Design review of an antibody Fv against an actinomycete 10 kDa chaperonin

A tyrosine hemmed in by acids marks this site on the 10 kDa chaperonin from Actinomycetes. It has an aspartate on one side, and two aspartates and a glutamate on the other.

Target sequence, possibly a single domain: MARSEITAQPTSARDGLELSFESANADGNSVANTGQQVTVVRSSASSDRLVTQVTGGVVRGLALNDPDVTVPAGSTVVLGPWPTIYNQDDGTVHLDYDDETSLEVAVIEVG

Starting Fv: VH: QVQLKQSGPGLVQPSQSLSITCTVSGFSLSDQRVHWVRQSPGKGLEWLGVILPRGRVKYNTPFTSRLSINKDNSKSQVFFKMNSLQSNDTAIYYCARLTLNRDESESYWGQGTLVTVSA VL: DILLTQSPVILSVSPGERVSFSCRASQSVDDYLHWYQQRTNGSPRLLIKYASELVSGIPSRFSGSGSGTDFTLSINSVESEDIADYYCQQKHDGIITFGAGTKLELK

Folding the sequences together gives this model.
Amino acid sequence: MARSEITAQPTSARDGLELSFESANADGNSVANTGQQVTVVRSSASSDRLVTQVTGGVVRGLALNDPDVTVPAGSTVVLGPWPTIYNQDDGTVHLDYDDETSLEVAVIEVG
Amino acid sequence: QVQLKQSGPGLVQPSQSLSITCTVSGFSLSDQRVHWVRQSPGKGLEWLGVILPRGRVKYNTPFTSRLSINKDNSKSQVFFKMNSLQSNDTAIYYCARLTLNRDESESYWGQGTLVTVSA
Amino acid sequence: DILLTQSPVILSVSPGERVSFSCRASQSVDDYLHWYQQRTNGSPRLLIKYASELVSGIPSRFSGSGSGTDFTLSINSVESEDIADYYCQQKHDGIITFGAGTKLELK
């Protein structure tokens, strides 16, 4: 069982971006992080959800904290951009959910 | 290969605490959540709670006051403790990895721990 | 909590017959409904996920259908190894509940 990779969607000044969402994965999601991306989390849930950015970084022998973001019921929240110090060793950021049901996720490359 | 192996007692006297250790292999507790479920003749399968990769726990409401789930990632162990057992707590207790995704889904269950609370 | 009501309590059939198991939810669970098999002295085994998706390694004689509140598990030709208890399970909003089960036995 593995995280699902989300491919970032580039913006276009001329055509815009018709944003494409995919269901949040129960084992979490990953996305290659350039430091110039935002993640959109859209909820159709009746209760709040918690999204955690799981850090892989260790600074001077200490693990970085994993920031949590609340996605209120029925809302859409934009996360990031995250500095690349949050990247796992493979250059991705990891997203974990306390409850993935009724969540959809999209990643936008801004740059 | 994914395995969950349970320990803990077979007989418990009323008002005592139940402790079960679930030792996992084939996956990391820092990556996967572990659920606890019990099964009894009177109530069937009953979800008790879950511990998430980062240590957050959620308990089924009736058990909130007497259930504690903890883990040690480095030992690959999940610890289940329930206090104040009564006869209606007699059941088979399972730890389980219940991760369901639309593209890939698996369920792995421990062998179960039969707990009998004597009258 | 979402109540899952399974019927009938017991199904008695002959080998080769088609059987259906019913699960009704007290409120919509969309397609977040899953089916498990449990043989005597065994742990539950996942058969069907998301109402209708057959899990890898499960025989094709098993199928699932339904959405919302009414769900069905079917075996199109029962074999002796299918003698077991069958449970539906939901996780719609972070809360897991199970039905009381249906026992399948051979005549």

Structures and binding outcomes here all come from computation, not measurement. Binder residues carry HC or LC for heavy or light chain and are numbered sequentially along each chain, not by an antibody scheme. Residues without a prefix are the target's.

The tyrosine is Tyr97, which ends a strand just before the Asp98, Asp99, Glu100 loop. At the start, HC Arg33, HC Lys58 and LC Lys91 face this stretch, while HC Arg54 and HC Arg56 pair with Asp66 and Asp68. Each mutant is built on the working design, the best so far, and compared with it.

HC R33K seems to leave predicted affinity intact. The CDR-H1 arginine hydrogen-bonds to the backbone of Tyr97 and Asp98. Lysine trades this for a salt bridge to Glu100, and HC Asn101 picks up contact with Asn25. Either cation apparently suits this acidic loop, and the working design keeps arginine.

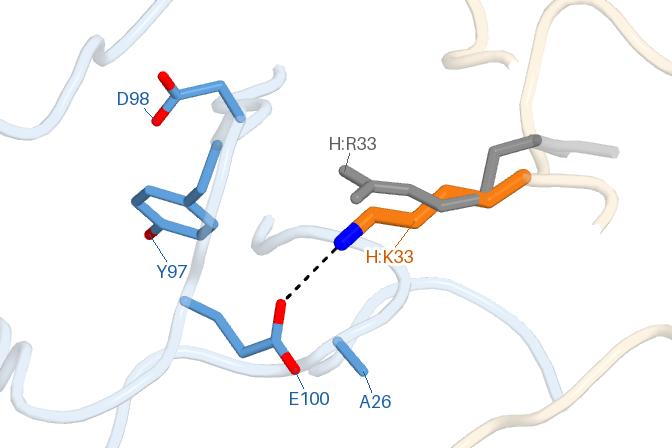
HC R33K near Ala26, Tyr97, Asp98 and Glu100, with the old side chain gray, the new one orange and target residues blue. Here and below, any dashes link polar atoms that lie close in one sampled model; a bond that most other predictions lack is treated as absent in the text.

Introduced into the working design, HC S105I produces a loss in predicted binding. This CDR-H3 serine has no lasting contact with the target, and the mutant cannot be placed with confidence. The contacts do not explain the loss, though a branched hydrophobe might disturb the loop's shape.

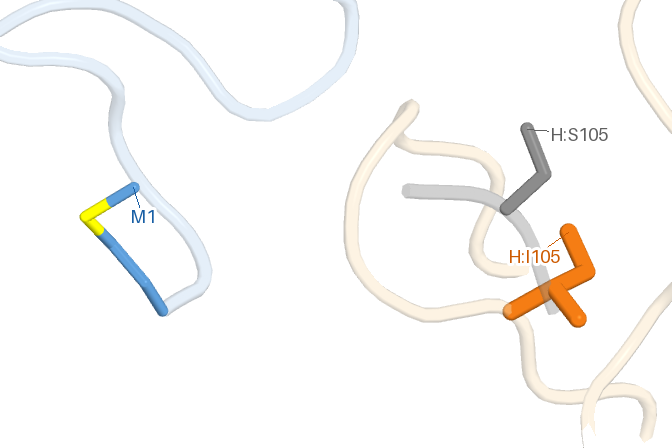
HC S105I and the target's Met1.

Note on HC N101D: predicted binding goes down. The CDR-H3 asparagine rests against Ala26 and hydrogen-bonds to its backbone and to Asp27. The mutant has no reliable pose, but aspartate would remove the amide donor and put a negative charge beside an acid.

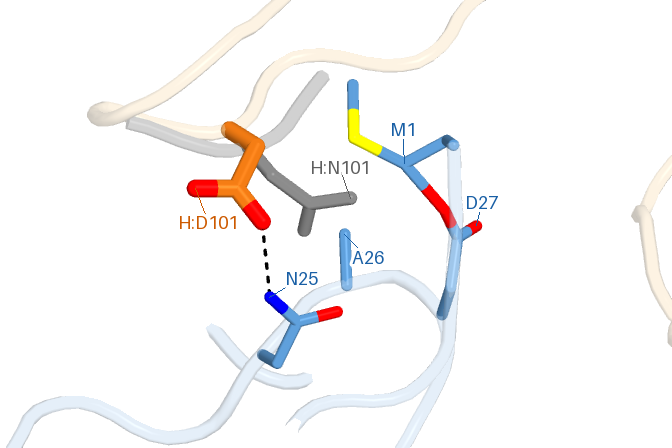
HC N101D with Met1, Asn25, Ala26 and Asp27.

If HC L52N, HC D103F and LC Y32W are made together, the binder is expected to bind worse. HC Leu52 lies against Asp98, HC Asp103 has no persistent target contact, and LC Tyr32 packs on Thr101 and hydrogen-bonds to the Ser102 backbone. The mutant's placement is uncertain, and this comparison cannot divide the blame.

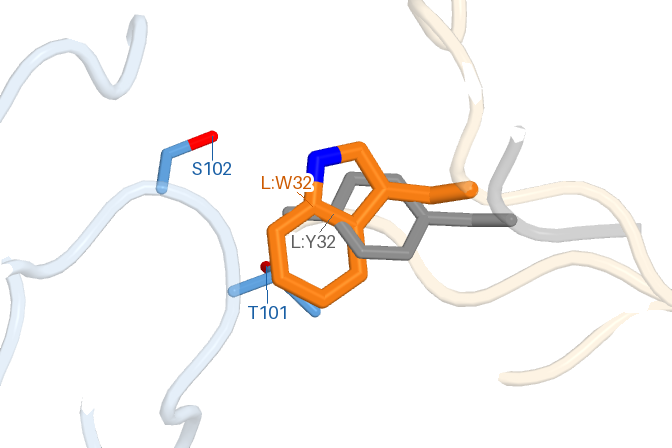
LC Y32W, one of the combined mutations, with Thr101 and Ser102.

For LC Y32W alone, the predicted direction of binding is downward. Again no dependable pose emerges. The larger indole may not fit where the CDR-L1 tyrosine meets Thr101 and Ser102. This mutation could account for the preceding loss, though that does not clear the other two.

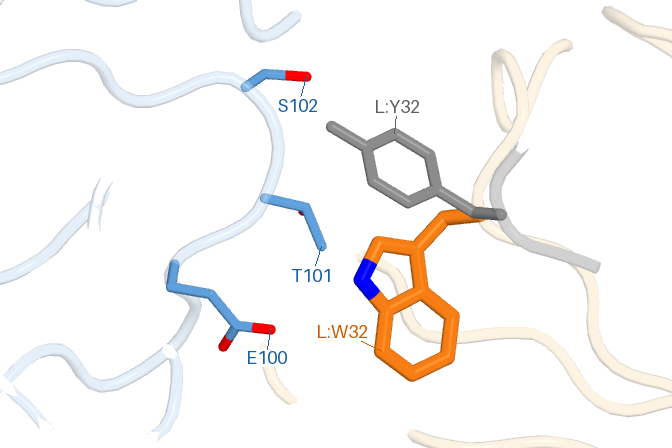
LC Y32W with Glu100, Thr101 and Ser102.

HC N101L seems to diminish predicted affinity. Leucine is near asparagine in size but cannot hydrogen-bond to Ala26 or Asp27, and the pose is left unresolved. Since aspartate also loses, the likely requirement is a side chain that donates hydrogen bonds.

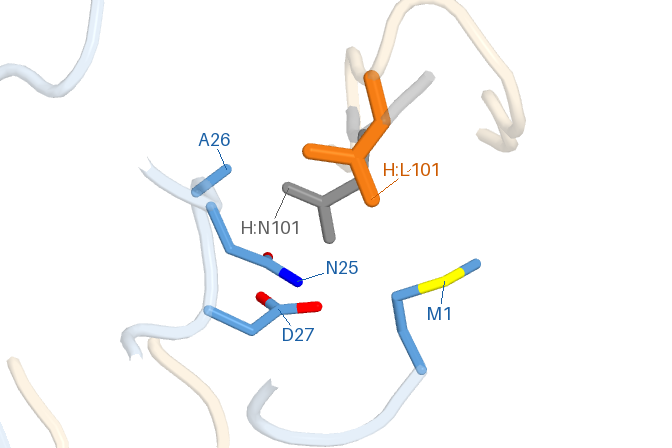
HC N101L with Met1, Asn25, Ala26 and Asp27.

Introduced into the working design, HC R56M produces a loss in modelled binding. Methionine keeps a long side chain in CDR-H2 but cannot form the salt bridge to Asp68. With no trustworthy pose to inspect, the missing charge is the probable cause.

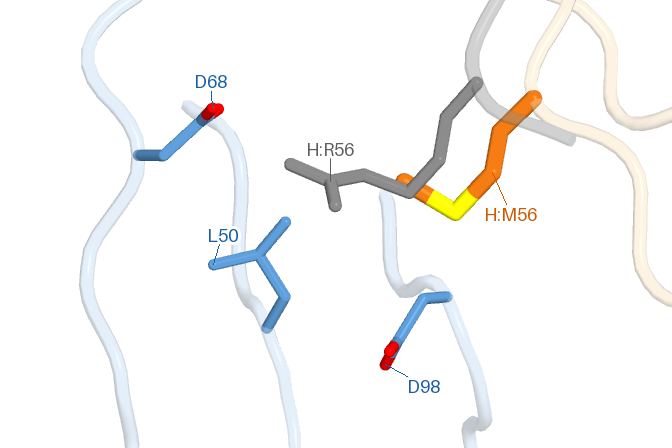
HC R56M with Leu50, Asp68 and Asp98.

Note on HC P53Q: predicted binding goes up. The CDR-H2 proline makes no steady contact, whereas glutamine reaches the Ala26 backbone with a hydrogen bond. HC Arg33 also gains a salt bridge to Glu100, and HC Arg54 packs on Thr52. The added amide, and perhaps a freer loop, may explain the gain. This mutant becomes the working design.

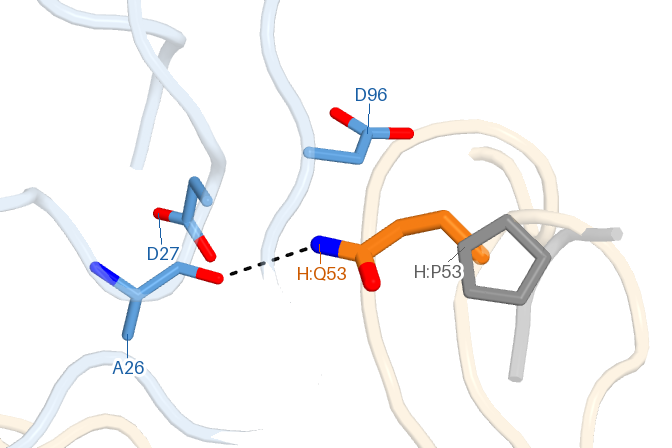
HC P53Q with Ala26, Asp27 and Asp96.

If LC D93L is made, the binder is predicted to bind far worse. The CDR-L3 aspartate hydrogen-bonds to Ser46 and Ser47 and pairs with Arg49, although it also sits near the like-charged Asp99. The mutant yields no convincing pose. Leucine would remove that repulsion, but presumably at the greater cost of leaving these polar partners unsatisfied.

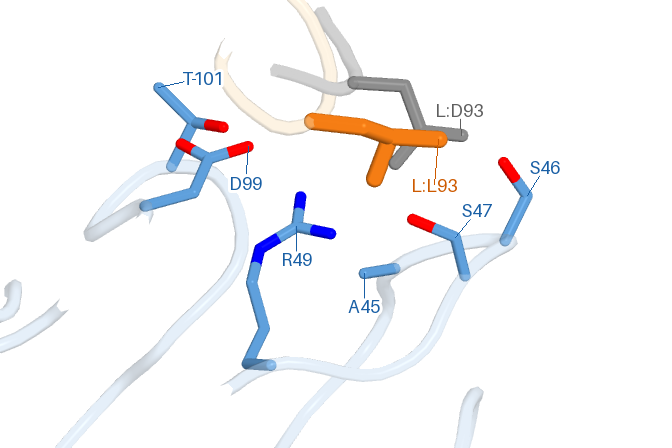
LC D93L, overlaid on the working design's pose, with Ala45, Ser46, Ser47, Arg49, Asp99 and Thr101.

For LC Y32F, predicted binding moves in neither direction. Phenylalanine packs on Thr101 and Ser102 without the hydrogen bond to Ser102, and LC His92 loses its backbone bond to Thr101. Taken with tryptophan, this suggests that ring size matters more than the hydroxyl. Tyrosine stays.

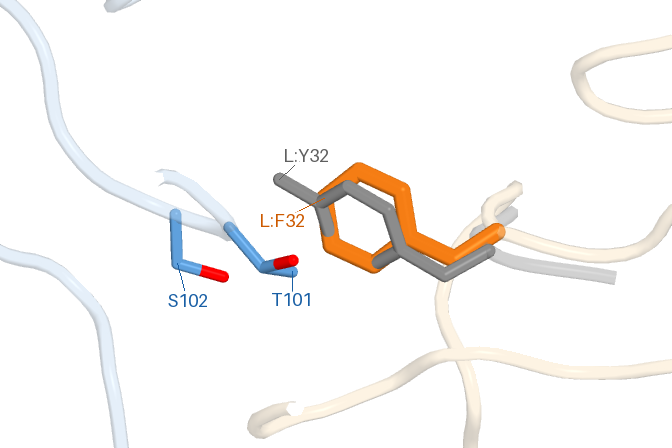
LC Y32F with Thr101 and Ser102.

LC H92Q seems to leave computed affinity intact. The CDR-L3 histidine bonds to Thr101 through its backbone, while glutamine only grazes Arg49 and Asp99. LC Tyr32 gains packing on Ser102 and LC Asp93 a backbone bond to Asp99, but LC Lys91 loses its salt bridge to Asp99. These shifts appear to cancel, and the mutation is not kept.

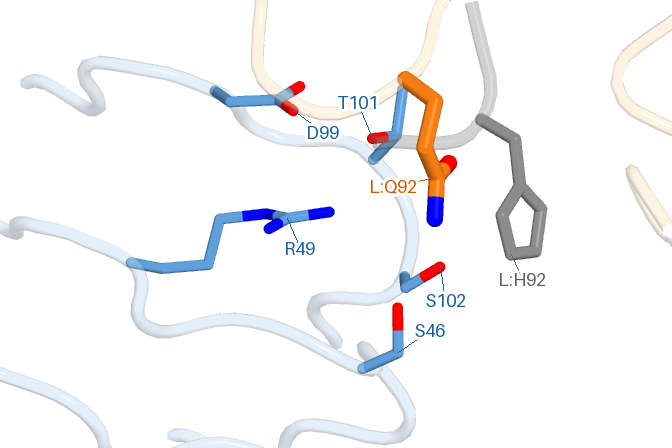
LC H92Q with Ser46, Arg49, Asp99, Thr101 and Ser102.

Introduced into the working design, LC G94S produces no net change in predicted binding. Serine preserves glycine's backbone hydrogen bond to Asp99. HC Lys58 pairs with Asp98 and LC Lys91 bonds to Thr101, while HC Arg54 stops packing on Thr52 and Asp66 and LC His92 lets go of Thr101. A small side chain seems tolerated, but glycine remains.

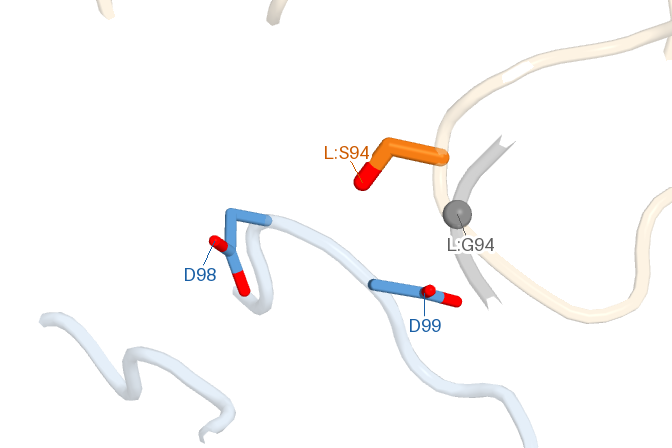
LC G94S with Asp98 and Asp99.

Note on HC R33G with LC H92F and LC D93N: predicted binding goes down steeply. Glycine removes the arginine that holds the Tyr97 backbone and Glu100, asparagine neutralizes the charge facing Arg49, and phenylalanine brings a hydrophobic ring to a polar patch. No pose can be trusted, and the loss cannot be assigned to any one mutation.

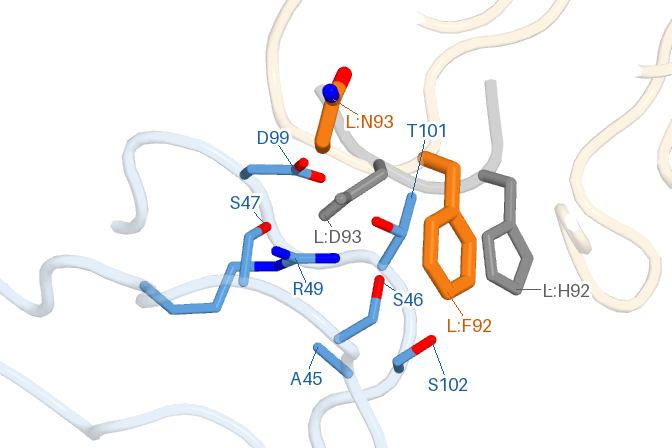
LC D93N and LC H92F with Ala45, Ser46, Ser47, Arg49, Asp99, Thr101 and Ser102.

If LC H92N is made, the binder is expected to bind better. Asparagine gives up the backbone bond to Thr101 and merely brushes Ser46, Arg49 and Asp99. As with glutamine, LC Tyr32 packs on Ser102 and the LC Asp93 backbone bonds to Asp99. Here, however, LC Asp93 also sheds both its Arg49 salt bridge and its close approach to the Asp99 charge. The benefit looks indirect, perhaps relief of that repulsion, and the mutation joins the working design.

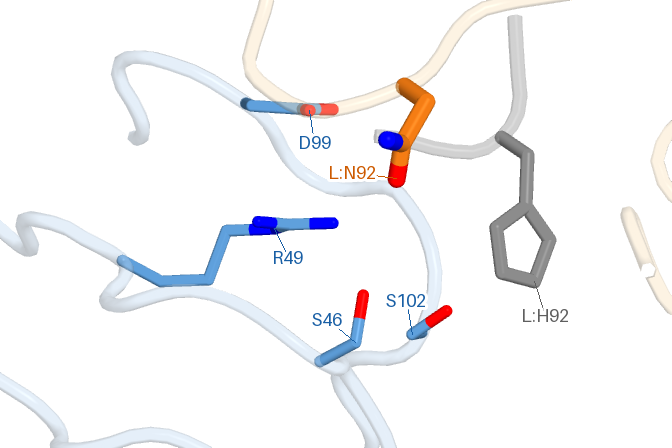
LC H92N with Ser46, Arg49, Asp99 and Ser102.

For HC R56M on this updated background, the predicted direction of binding is sharply downward. The arginine now bridges both Asp68 and Asp98. Methionine makes only glancing contact with Leu50, and new packing of HC Arg54 on Val54 does not compensate. Losses on both backgrounds point to a need for positive charge here.

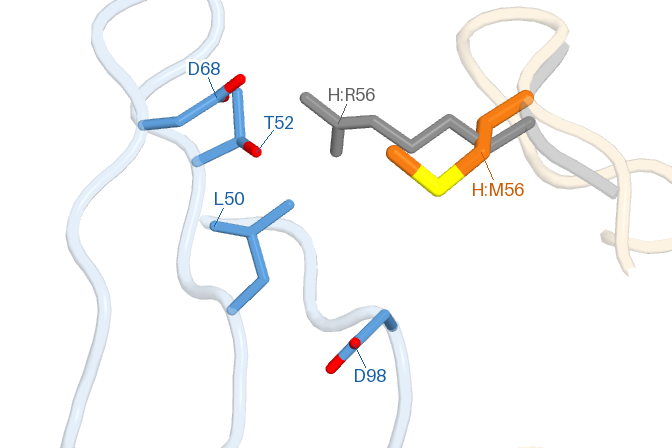
HC R56M with Leu50, Thr52, Asp68 and Asp98.

HC Q32Y seems to enhance predicted affinity. The CDR-H1 glutamine hydrogen-bonds to Asp27, whereas tyrosine packs on Asp27 and Ala2 and bonds to the Ala2 backbone. The HC Ser30 backbone now bonds to Arg3, and HC Asp31 pairs with Arg3 and packs on Ala2. A firmer hold on the target's N-terminus apparently outweighs losing the HC Gln53 bond to Ala26 and the packing of HC Glu104 and HC Glu106 on Met1. The mutation is carried forward.

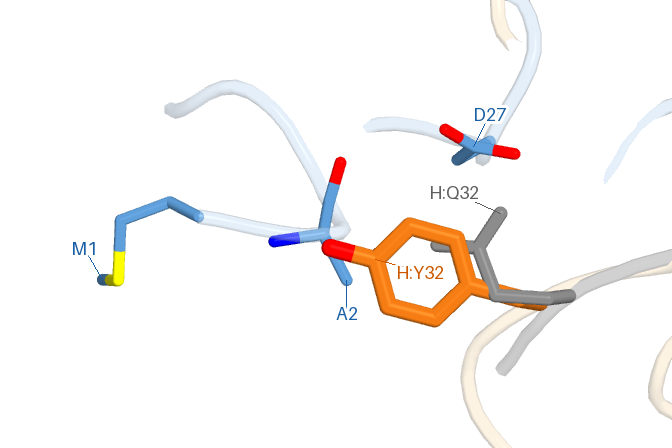
HC Q32Y with Met1, Ala2 and Asp27.

Introduced together into the working design, HC R54Q, HC T99S and HC L100I produce a gain in predicted binding. HC Gln54 still packs on Val54 but lacks the salt bridge to Asp66. In CDR-H3, HC Ser99 keeps the hydrogen bond to Asp27 without threonine's packing, and HC Ile100, like leucine, scarcely reaches Ala26. HC Arg56 loses its hold on Asp98. These contacts do not explain the gain, and no single mutation can be credited. All three are kept.

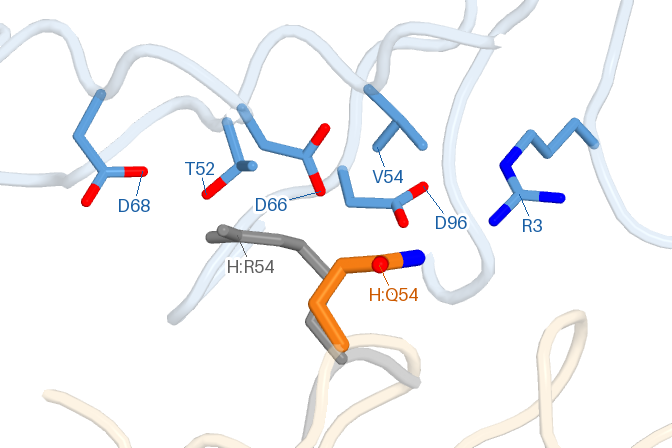
HC R54Q with Arg3, Thr52, Val54, Asp66, Asp68 and Asp96.

This last mutant is the best overall, combining HC Q32Y, P53Q, R54Q, T99S and L100I with LC H92N. It is predicted to bind far better than the starting Fv, with a confidently modelled interface.

Final Fv: VH: QVQLKQSGPGLVQPSQSLSITCTVSGFSLSDYRVHWVRQSPGKGLEWLGVILQQGRVKYNTPFTSRLSINKDNSKSQVFFKMNSLQSNDTAIYYCARLSINRDESESYWGQGTLVTVSA VL: DILLTQSPVILSVSPGERVSFSCRASQSVDDYLHWYQQRTNGSPRLLIKYASELVSGIPSRFSGSGSGTDFTLSINSVESEDIADYYCQQKNDGIITFGAGTKLELK

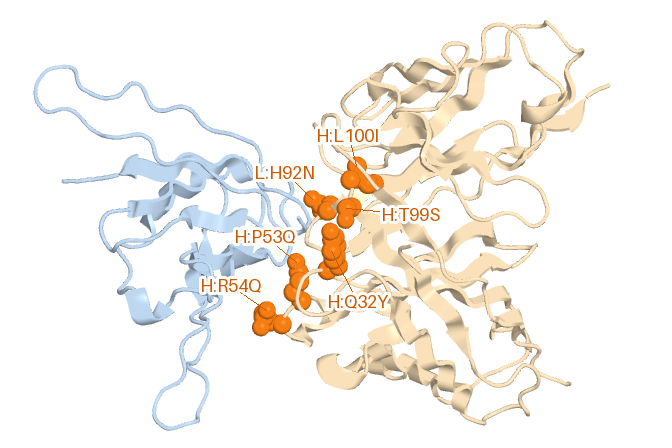
The final complex, with the target pale blue, the binder pale orange and side chains that differ from the start as orange spheres.

Against this target, the predictions favor well-placed cations for the acidic surface: arginine at HC 56 for Asp68, and arginine or lysine at HC 33 for Glu100. LC Lys91 also meets Glu100, though it is untested. Not every salt bridge is needed, since the best design does without those to Asp66 and Arg49.

At Ala26 and Asp27, the predictions favor neutral hydrogen-bond donors, namely asparagine at HC 101 and glutamine at HC 53, which ends up on the Asp27 backbone and against Asp96. Serine or threonine at HC 99 also bonds to Asp27. Tyrosine at HC 32 spans Asp27 and Ala2, with HC Asp31 beside it for Arg3. On the light chain, they favor tyrosine or phenylalanine at LC 32 against Thr101 and Ser102, asparagine at LC 92, aspartate at LC 93 for Ser47, and a small residue at LC 94 whose backbone meets Asp99.

They disfavor tryptophan at LC 32, an acid at HC 101, and hydrophobic replacements at HC 56, HC 101, HC 105 and especially LC 93.